The starting design is a 64-residue minibinder that sets one strand and one helix against an adenine-specific DNA methyltransferase from Escherichia coli. All structures and binding effects described here come from computation, not experiment.

Target sequence: MSKELLSGTPLKWVGGKSRIMNTLKAHLPEADCLVEPFVGGASVFMNTSYKRYILGDSNGALINFYRQARDNSDSLIDEAKTLFLNHNNRGDYLIIRETFNAENHAFLNSRTGISDRRELRLAAMFLYLNRHSFNGLFRVNGKGDFNVPFGCYRKPYFPEREIRAFADKANSTRTLLIHADFKDTLNSASHLFGMGNTLCVYCDPPYLQFSGRDNFTAYGKTIR

Starting binder: MIIIVAKIPFGKGKPADENDKKTLEKLQKQIEENKDDPDIVKLLKFLQEFVIKHTDSEYAKSKR

A model of the two together, with the target as the first chain:
């Protein structure tokens, strides 16, 4: 029982920080705001204590999920629970994956967003796919279609506690969620903060999968 | 790979200059350590430019 407790995160995601989190926290400088242009699984967000956060990612479905978790956690949990119930099989997985892809394309192509209901359902499907897909991978093909196969887990974990903890933290800090590449995220941070503010910028780009000069894509597997 | 950058809010003062210098030197060291990865070098150079452009220290201004 001497293991240090870390705050869990809602999603399975490549590049987890659980093994190095205490060392990482000791090396993060004090600042008024932490900026993560590659938020990914949000493990640094969940395990640090800044007053303000700017969390960016180029994955629009990921940012939509975090926005729904922050703003609509009860509804997201209810909607996702209906998807988890009785849909742990390959046939239903493939139907939900196809529906996700259609809705995600509509979401990403809309300048004003799709309806609130559809964005909530998109986030619920994102969570469903995260917990039912092979290794929790997020991978798209050249057309932008999520194409990860069914994971065949006996009982996929439903991260209700982690979603609520994310919501609690995101609402108790001043947290901005940005669907953007890292340059746009950093530029947005500079417009929000003038003189007298300090930023800590933490970057862990998904490129770490390329260590050893292997040519993995950002959508592919992680090599530790 | 972990890239940490701090921007110090200020007025005038020596501590902001020292922080900007440390940050820019750390970024330059990371560029050298990752010189064979052009995507990481591009990220690190963008962060250097970001620090130089958006801080008010005399050290950062001298790099503009």
């Amino acid at each position: 029982m001497s293991k240090e407790l870390l705050s869990g995160t809602p999603l399975k995601w490549v590049g987890g920080k659980s093994r190095i989190m205490n060392t990482l926290k000791a090396h993060l400088p004090e600042a008024d705001c932490l900026v993560e242009p590659f938020v990914g699984g949000a493990s640094v967000f969940m395990n640090t204590s800044y007053k303000r956060y700017i969390l960016g990612d180029s994955n629009g479905a990921l940012i939509n999920f975090y926005r729904q978790a922050r703003d609509n956690s009860d509804s997201l949990i209810d909607e996702a629970k209906t998807l988890f119930l009785n849909h742990n099989n390959r046939g239903d997985y493939l139907i939900i994956r196809e529906t996700f892809n259609a809705e995600n394309h509509a979401f990403l192509n809309s300048r004003t967003g799709i309806s609130d209901r559809r964005e909530l359902r998109l986030a619920a499907m994102f969570l469903y796919l995260n917990r039912h897909s092979f290794n929790g991978l997020f991978r798209v093909n050249g057309k932008g279609d999520f194409n990860v196969p069914f994971g065949c887990y006996r009982k996929p974990y439903f991260p209700e506690r982690e979603i609520r903890a994310f919501a609690d933290k995101a609402n108790s800090t001043r947290t901005l969620l940005i669907h953007a590449d890292f340059k746009d995220t950093l530029n947005s941070a500079s417009h929000l903060f003038g003189m007298g503010n300090t930023l800590c910028v933490y970057c862990d780009p998904p490129y770490l999968q390329f260590s050893g000069r292997d040519n993995f894509t950002a959508y592919g597997k992680t090599i530790r | 790979m972990i890239i940490i950058v701090a921007k110090i809010p200020f007025g005038k003062g020596k501590p902001a200059d020292e922080n900007d210098k440390k940050t820019l030197e750390k970024l330059q060291k990371q560029i050298e350590e990752n010189k064979d990865d052009p995507d990481i070098v591009k990220l690190l150079k963008f962060l250097q430019e970001f620090v130089i452009k958006h801080t008010d220290s005399e050290y950062a201004k001298s790099k503009r």

Binder Ile3 and Val5 form backbone hydrogen bonds with target Cys203 and Val201, while binder Ile2 and Ile4 touch target Tyr202 and Leu28. From the binder's second helix, Leu43, Phe46, Phe50 and His54 cover a patch that includes target Phe182, Leu186 and Ser190. Each candidate is compared with its parent, the best design so far.

What happens when I3V and F50I shrink two nonpolar side chains?

Prediction: The pair is computed to be unfavorable. In the parent, binder Ile3 lies against target Cys203, and binder Phe50 against target Leu186 and Ser190. The smaller replacements may cover these surfaces less well, but the candidate cannot be placed reliably, so its contacts are unknown.

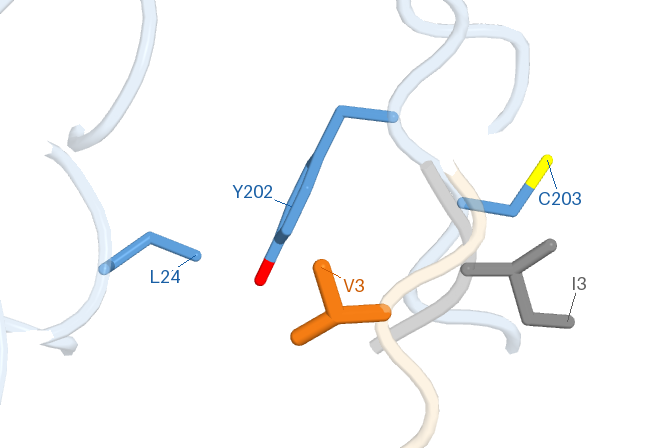
I3V near target Leu24, Tyr202 and Cys203, with the old side chain gray, the new one orange and target residues blue. Here and below, any dashes link polar atoms that lie close in one sampled model; only those that persist from model to model count as bonds in the text.

How does the binder fare with I2Q and I8Y?

Prediction: Predicted affinity falls, and the binding geometry is uncertain. Binder Ile2 rests on target Tyr202 in the parent, whereas binder Ile8 only grazes target Asn197 and Thr198. Polar glutamine may suit the tyrosine ring less well, though either replacement could be responsible.

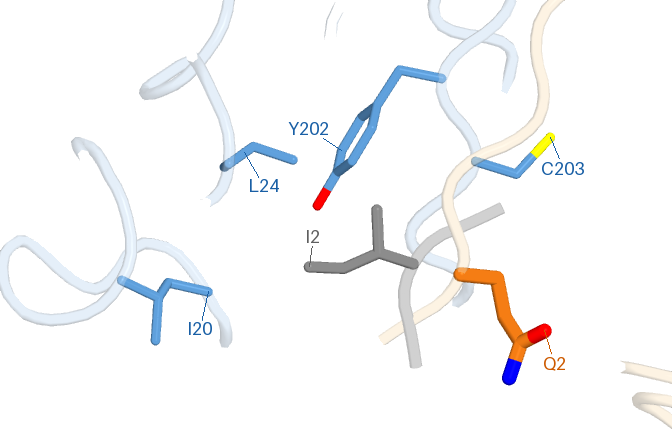
I2Q with target Ile20, Leu24, Tyr202 and Cys203.

What about I8F in the strand and I40E in the second helix?

Prediction: Computed binding is essentially unchanged. The binder shifts, but its Phe8 still just brushes target Asn197, and its Glu40, like the isoleucine before it, hardly reaches target Pro205. Such marginal contacts may explain the tolerance. The parent is retained.

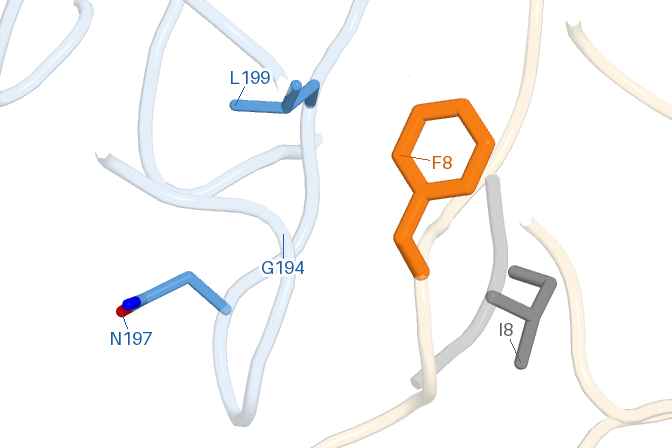
I8F with target Gly194, Asn197 and Leu199, the parent overlaid on the new pose.

What does I3V do alongside F46L?

Prediction: These replacements are predicted to weaken binding, and no dependable pose emerges. In the parent's helix, Phe46 spans target Phe182, Lys183 and Leu186, a surface leucine may cover less fully. Both candidates containing I3V lose ground, but neither isolates it.

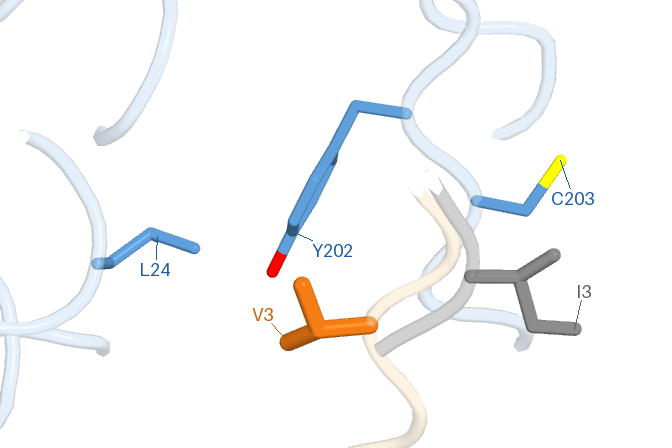
I3V with target Leu24, Tyr202 and Cys203, the candidate overlaid on the parent's pose.

Do I4F and S62E alter the interaction?

Prediction: Predicted affinity stays about level, and the parent stands. Binder position 4 trades contact with target Leu28 for a backbone hydrogen bond to target Cys203, which loses its contact with binder Leu43. Gains and losses may cancel. Position 62, in the binder's third helix, has no lasting target contact either way.

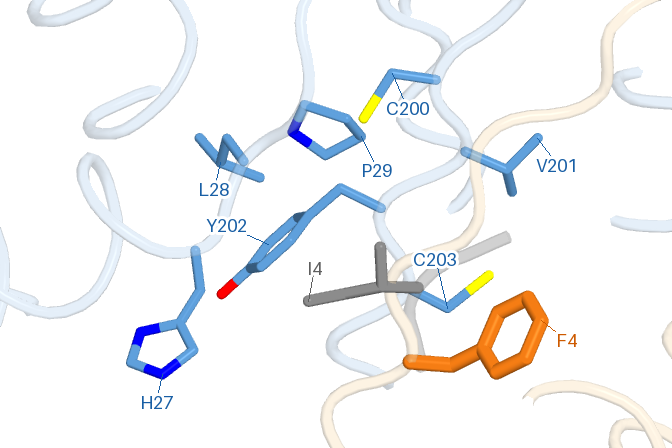
I4F among target His27 to Pro29 and Cys200 to Cys203.

What follows from D37G, in a binder loop?

Prediction: The replacement is predicted to destabilize the complex. Binder Asp37 has no persistent target contact, and the candidate's placement is uncertain, so contacts offer no explanation. Glycine might loosen the loop leading into the second helix.

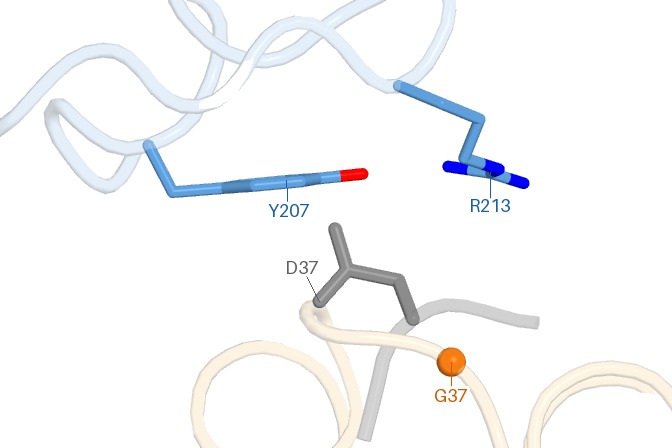
D37G with target Tyr207 and Arg213, the candidate overlaid on the parent's pose.

How do the neighboring strand replacements V5L and A6I fare?

Prediction: They are predicted to strengthen binding, and this candidate becomes the parent. Binder Ala6 scarcely reached the target, but Ile6 takes over the backbone hydrogen bond to target Val201 from position 5. Binder Leu5 now meets target Leu28, Pro29 and Tyr202. This suggests a better-fitting strand alignment, although neither replacement can be credited alone.

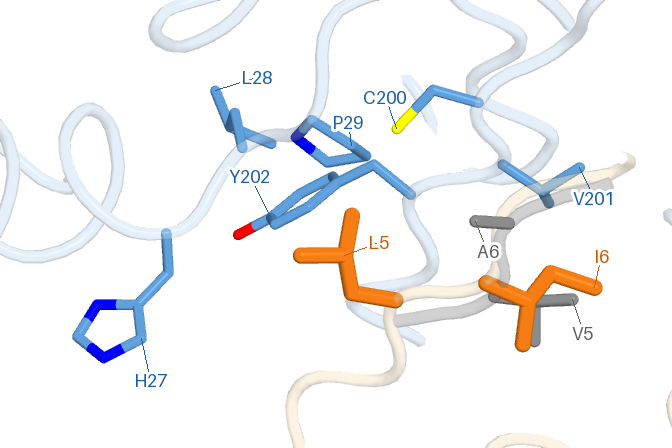
V5L and A6I with target His27 to Pro29 and Cys200 to Tyr202, the earlier binder overlaid on the new pose.

What does P9F do farther along that strand?

Prediction: Predicted affinity rises sharply, and P9F is carried forward. Where proline only skimmed target Thr198, phenylalanine lies against both Thr198 and Gly196. Binder Ile8 also gains contact with target Val201, and binder Phe10 with target Phe193. Proline restricts the backbone and lacks an amide hydrogen, so its removal may help the whole strand settle.

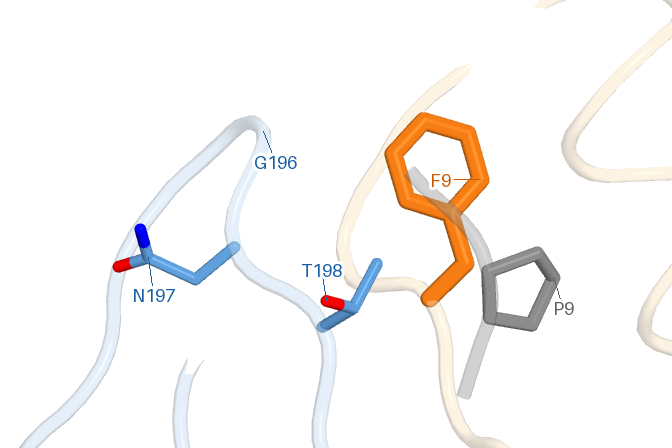
P9F beside target Gly196, Asn197 and Thr198.

What is the effect of Q30L in the binder's first helix?

Prediction: It is computed to be strongly unfavorable. Binder Gln30 had no steady partner on the target, while Leu30 reaches target Arg224 in a shifted pose. Some contacts form, but binder Ile8, Phe9 and Lys12 part from target Val201, Gly196 and Met195, respectively. The cost may lie in this rearrangement more than in leucine itself.

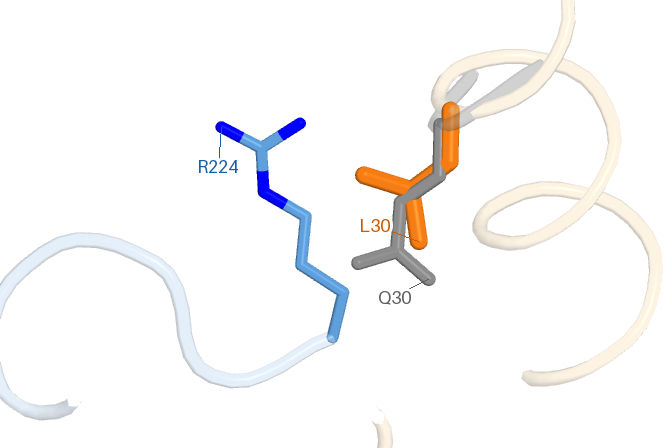
Q30L with target Arg224, the parent overlaid on the new pose.

How does the complex respond to K12G with L47F?

Prediction: The pair is predicted to impair binding severely. Glycine removes the binder loop's contact between Lys12 and target Met195. In the binder helix, Phe47 presses on target Leu186, Val201 and Cys203, where leucine made only light contact, while binder Ile8 loses target Val201 and binder Leu43 loses target Phe38. The ring may crowd its neighbors, but the loop change could matter as much.

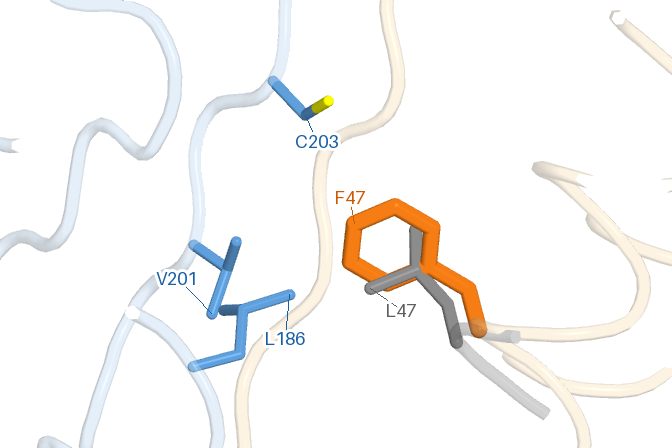
L47F with target Leu186, Val201 and Cys203.

What comes of combining F9A and K42Y?

Prediction: Predicted affinity falls steeply. Unlike lysine, binder Tyr42 engages target Phe182 and Lys183. However, binder Ala9 only brushes target Asn197 and Thr198, giving up the ring's packing. That loss plausibly outweighs the added helix contact.

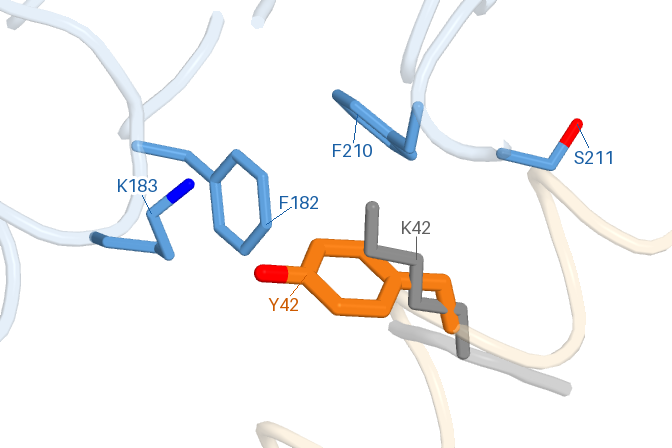
K42Y with target Phe182, Lys183, Phe210 and Ser211.

Where do M1R and F10Q lead?

Prediction: They are predicted to weaken binding greatly. Binder position 1 exchanges packing against target Ile20 for a salt bridge to target Asp204. Binder Phe10 contacted target Phe193, Asn197 and Leu199, with backbone hydrogen bonds to Gly196 and Asn197; glutamine keeps only the Phe193 contact. The salt bridge apparently cannot make up for this.

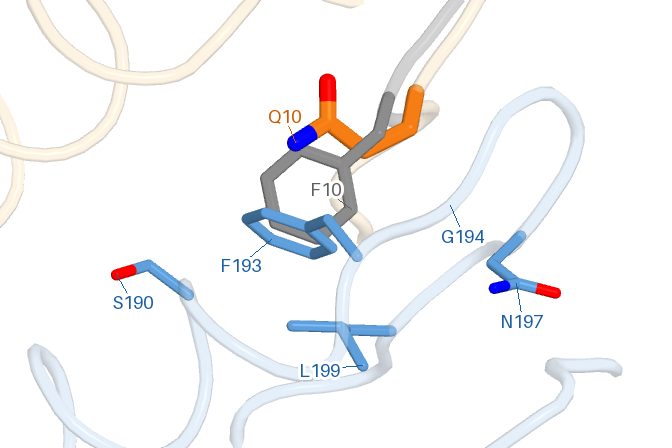
F10Q with target Ser190, Phe193, Gly194, Asn197 and Leu199.

What if the strand carries I6M and F9K?

Prediction: This candidate is computed to be highly unfavorable. Both positions keep their partners, target Val201 for Met6 and target Gly196 and Thr198 for Lys9, so the local contacts do not explain the result. Elsewhere, binder Ile8 and Lys12 lose target Val201 and Met195, which may reflect a poorer overall fit.

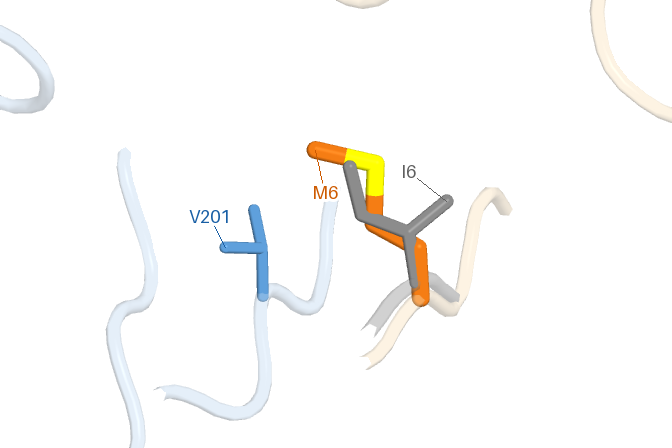
I6M beside target Val201.

How does L5V behave together with Q30L?

Prediction: The combination is predicted to improve binding and becomes the parent. Binder Val5 keeps target Leu28 and Tyr202 but releases His27, Pro29 and Cys200. Binder Met1, Ile3 and Ile8 gain target Tyr207, Asp204 and Leu199, respectively, and binder Leu30 makes no lasting target contact this time. Since Q30L alone was so costly, the smaller valine appears to help in this setting, perhaps by letting the strand reseat.

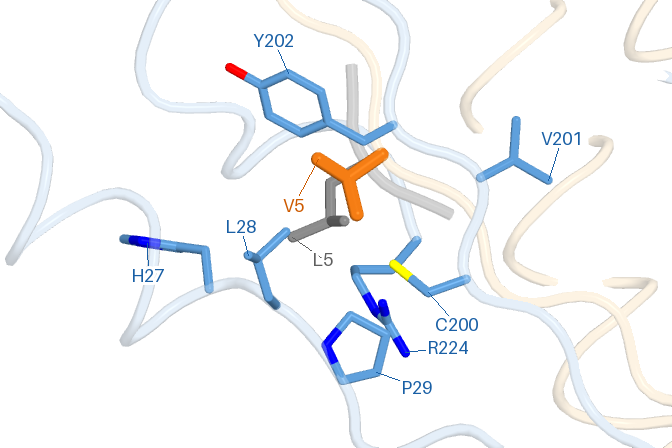
L5V with target His27 to Pro29, Cys200 to Tyr202 and Arg224.

What results from V5L with F10L?

Prediction: The pair is predicted to destabilize the complex substantially. Binder Leu5 regains its broader contacts, while binder Leu10 keeps the backbone hydrogen bonds but loses target Gly194. The missing ring may matter, yet this candidate also restores the Leu5 and Leu30 combination that fared poorly earlier.

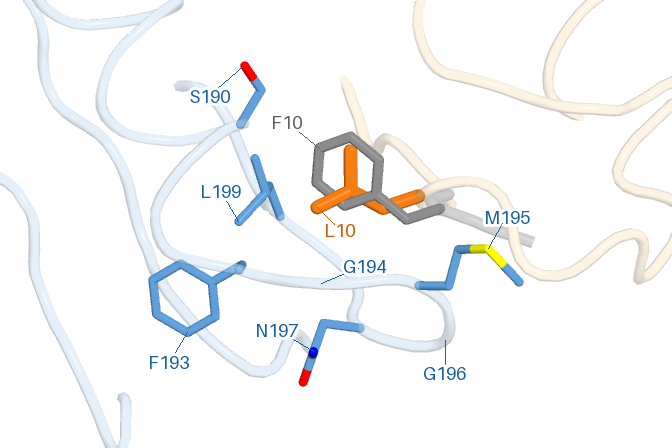
F10L with target Ser190, Phe193 to Asn197 and Leu199.

How do I4W and H54Q affect binding?

Prediction: Predicted affinity falls by a wide margin. Binder Trp4 keeps the backbone hydrogen bond to target Cys203 and adds packing there and on Pro205, but binder Leu43 loses its contact with that cysteine. Binder Gln54 meets target Ser190 more faintly than histidine did. Crowding by tryptophan, a looser helix contact or both could be responsible.

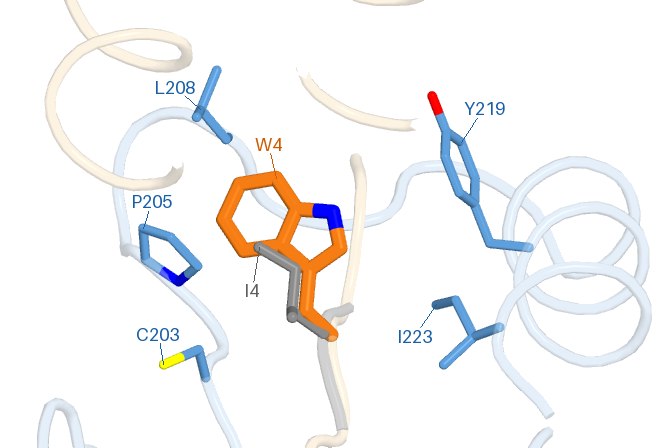
I4W with target Cys203, Pro205, Leu208, Tyr219 and Ile223.

The best design overall is the candidate made with L5V and Q30L, which differs from the start by A6I, P9F and Q30L. It is predicted to bind far better than the start, with a confidently modelled interface.

Final binder: MIIIVIKIFFGKGKPADENDKKTLEKLQKLIEENKDDPDIVKLLKFLQEFVIKHTDSEYAKSKR

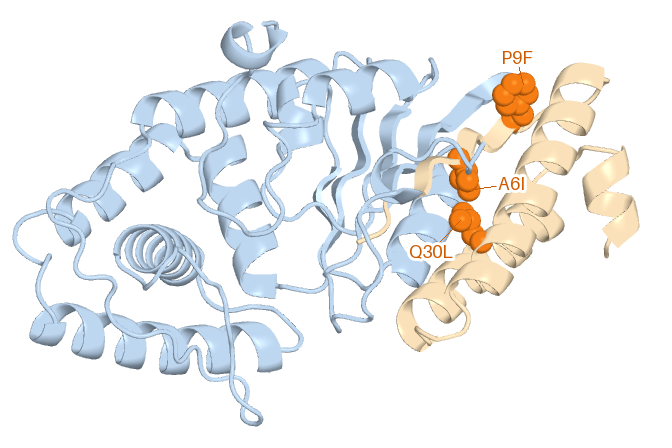
The final complex, with the target pale blue, the binder pale orange and the side chains that differ from the start as orange spheres.

For this target, the predictions favor a binder strand whose positions 4, 6, 8 and 10 form backbone hydrogen bonds with target Cys203, Val201, Leu199 and the Gly196–Asn197 segment. They favor isoleucine at binder position 6, phenylalanine at 9 against target Thr198, and phenylalanine at 10 against target Phe193. Compact valine suits binder position 5 when Leu30 is present. On the binder helix, the best design keeps nonpolar Leu43, aromatic Phe46 and Phe50, and His54 over the target patch around Phe182, Leu186 and Ser190.

In the binder, the predictions argue against proline at 9, glycine at 37, and leucine at both 5 and 30. With less certainty, because the replacements came in pairs, they also discourage small or charged residues at 9, losing the rings at 10, 46 or 50, and bulky aromatics at 47 or tryptophan at 4.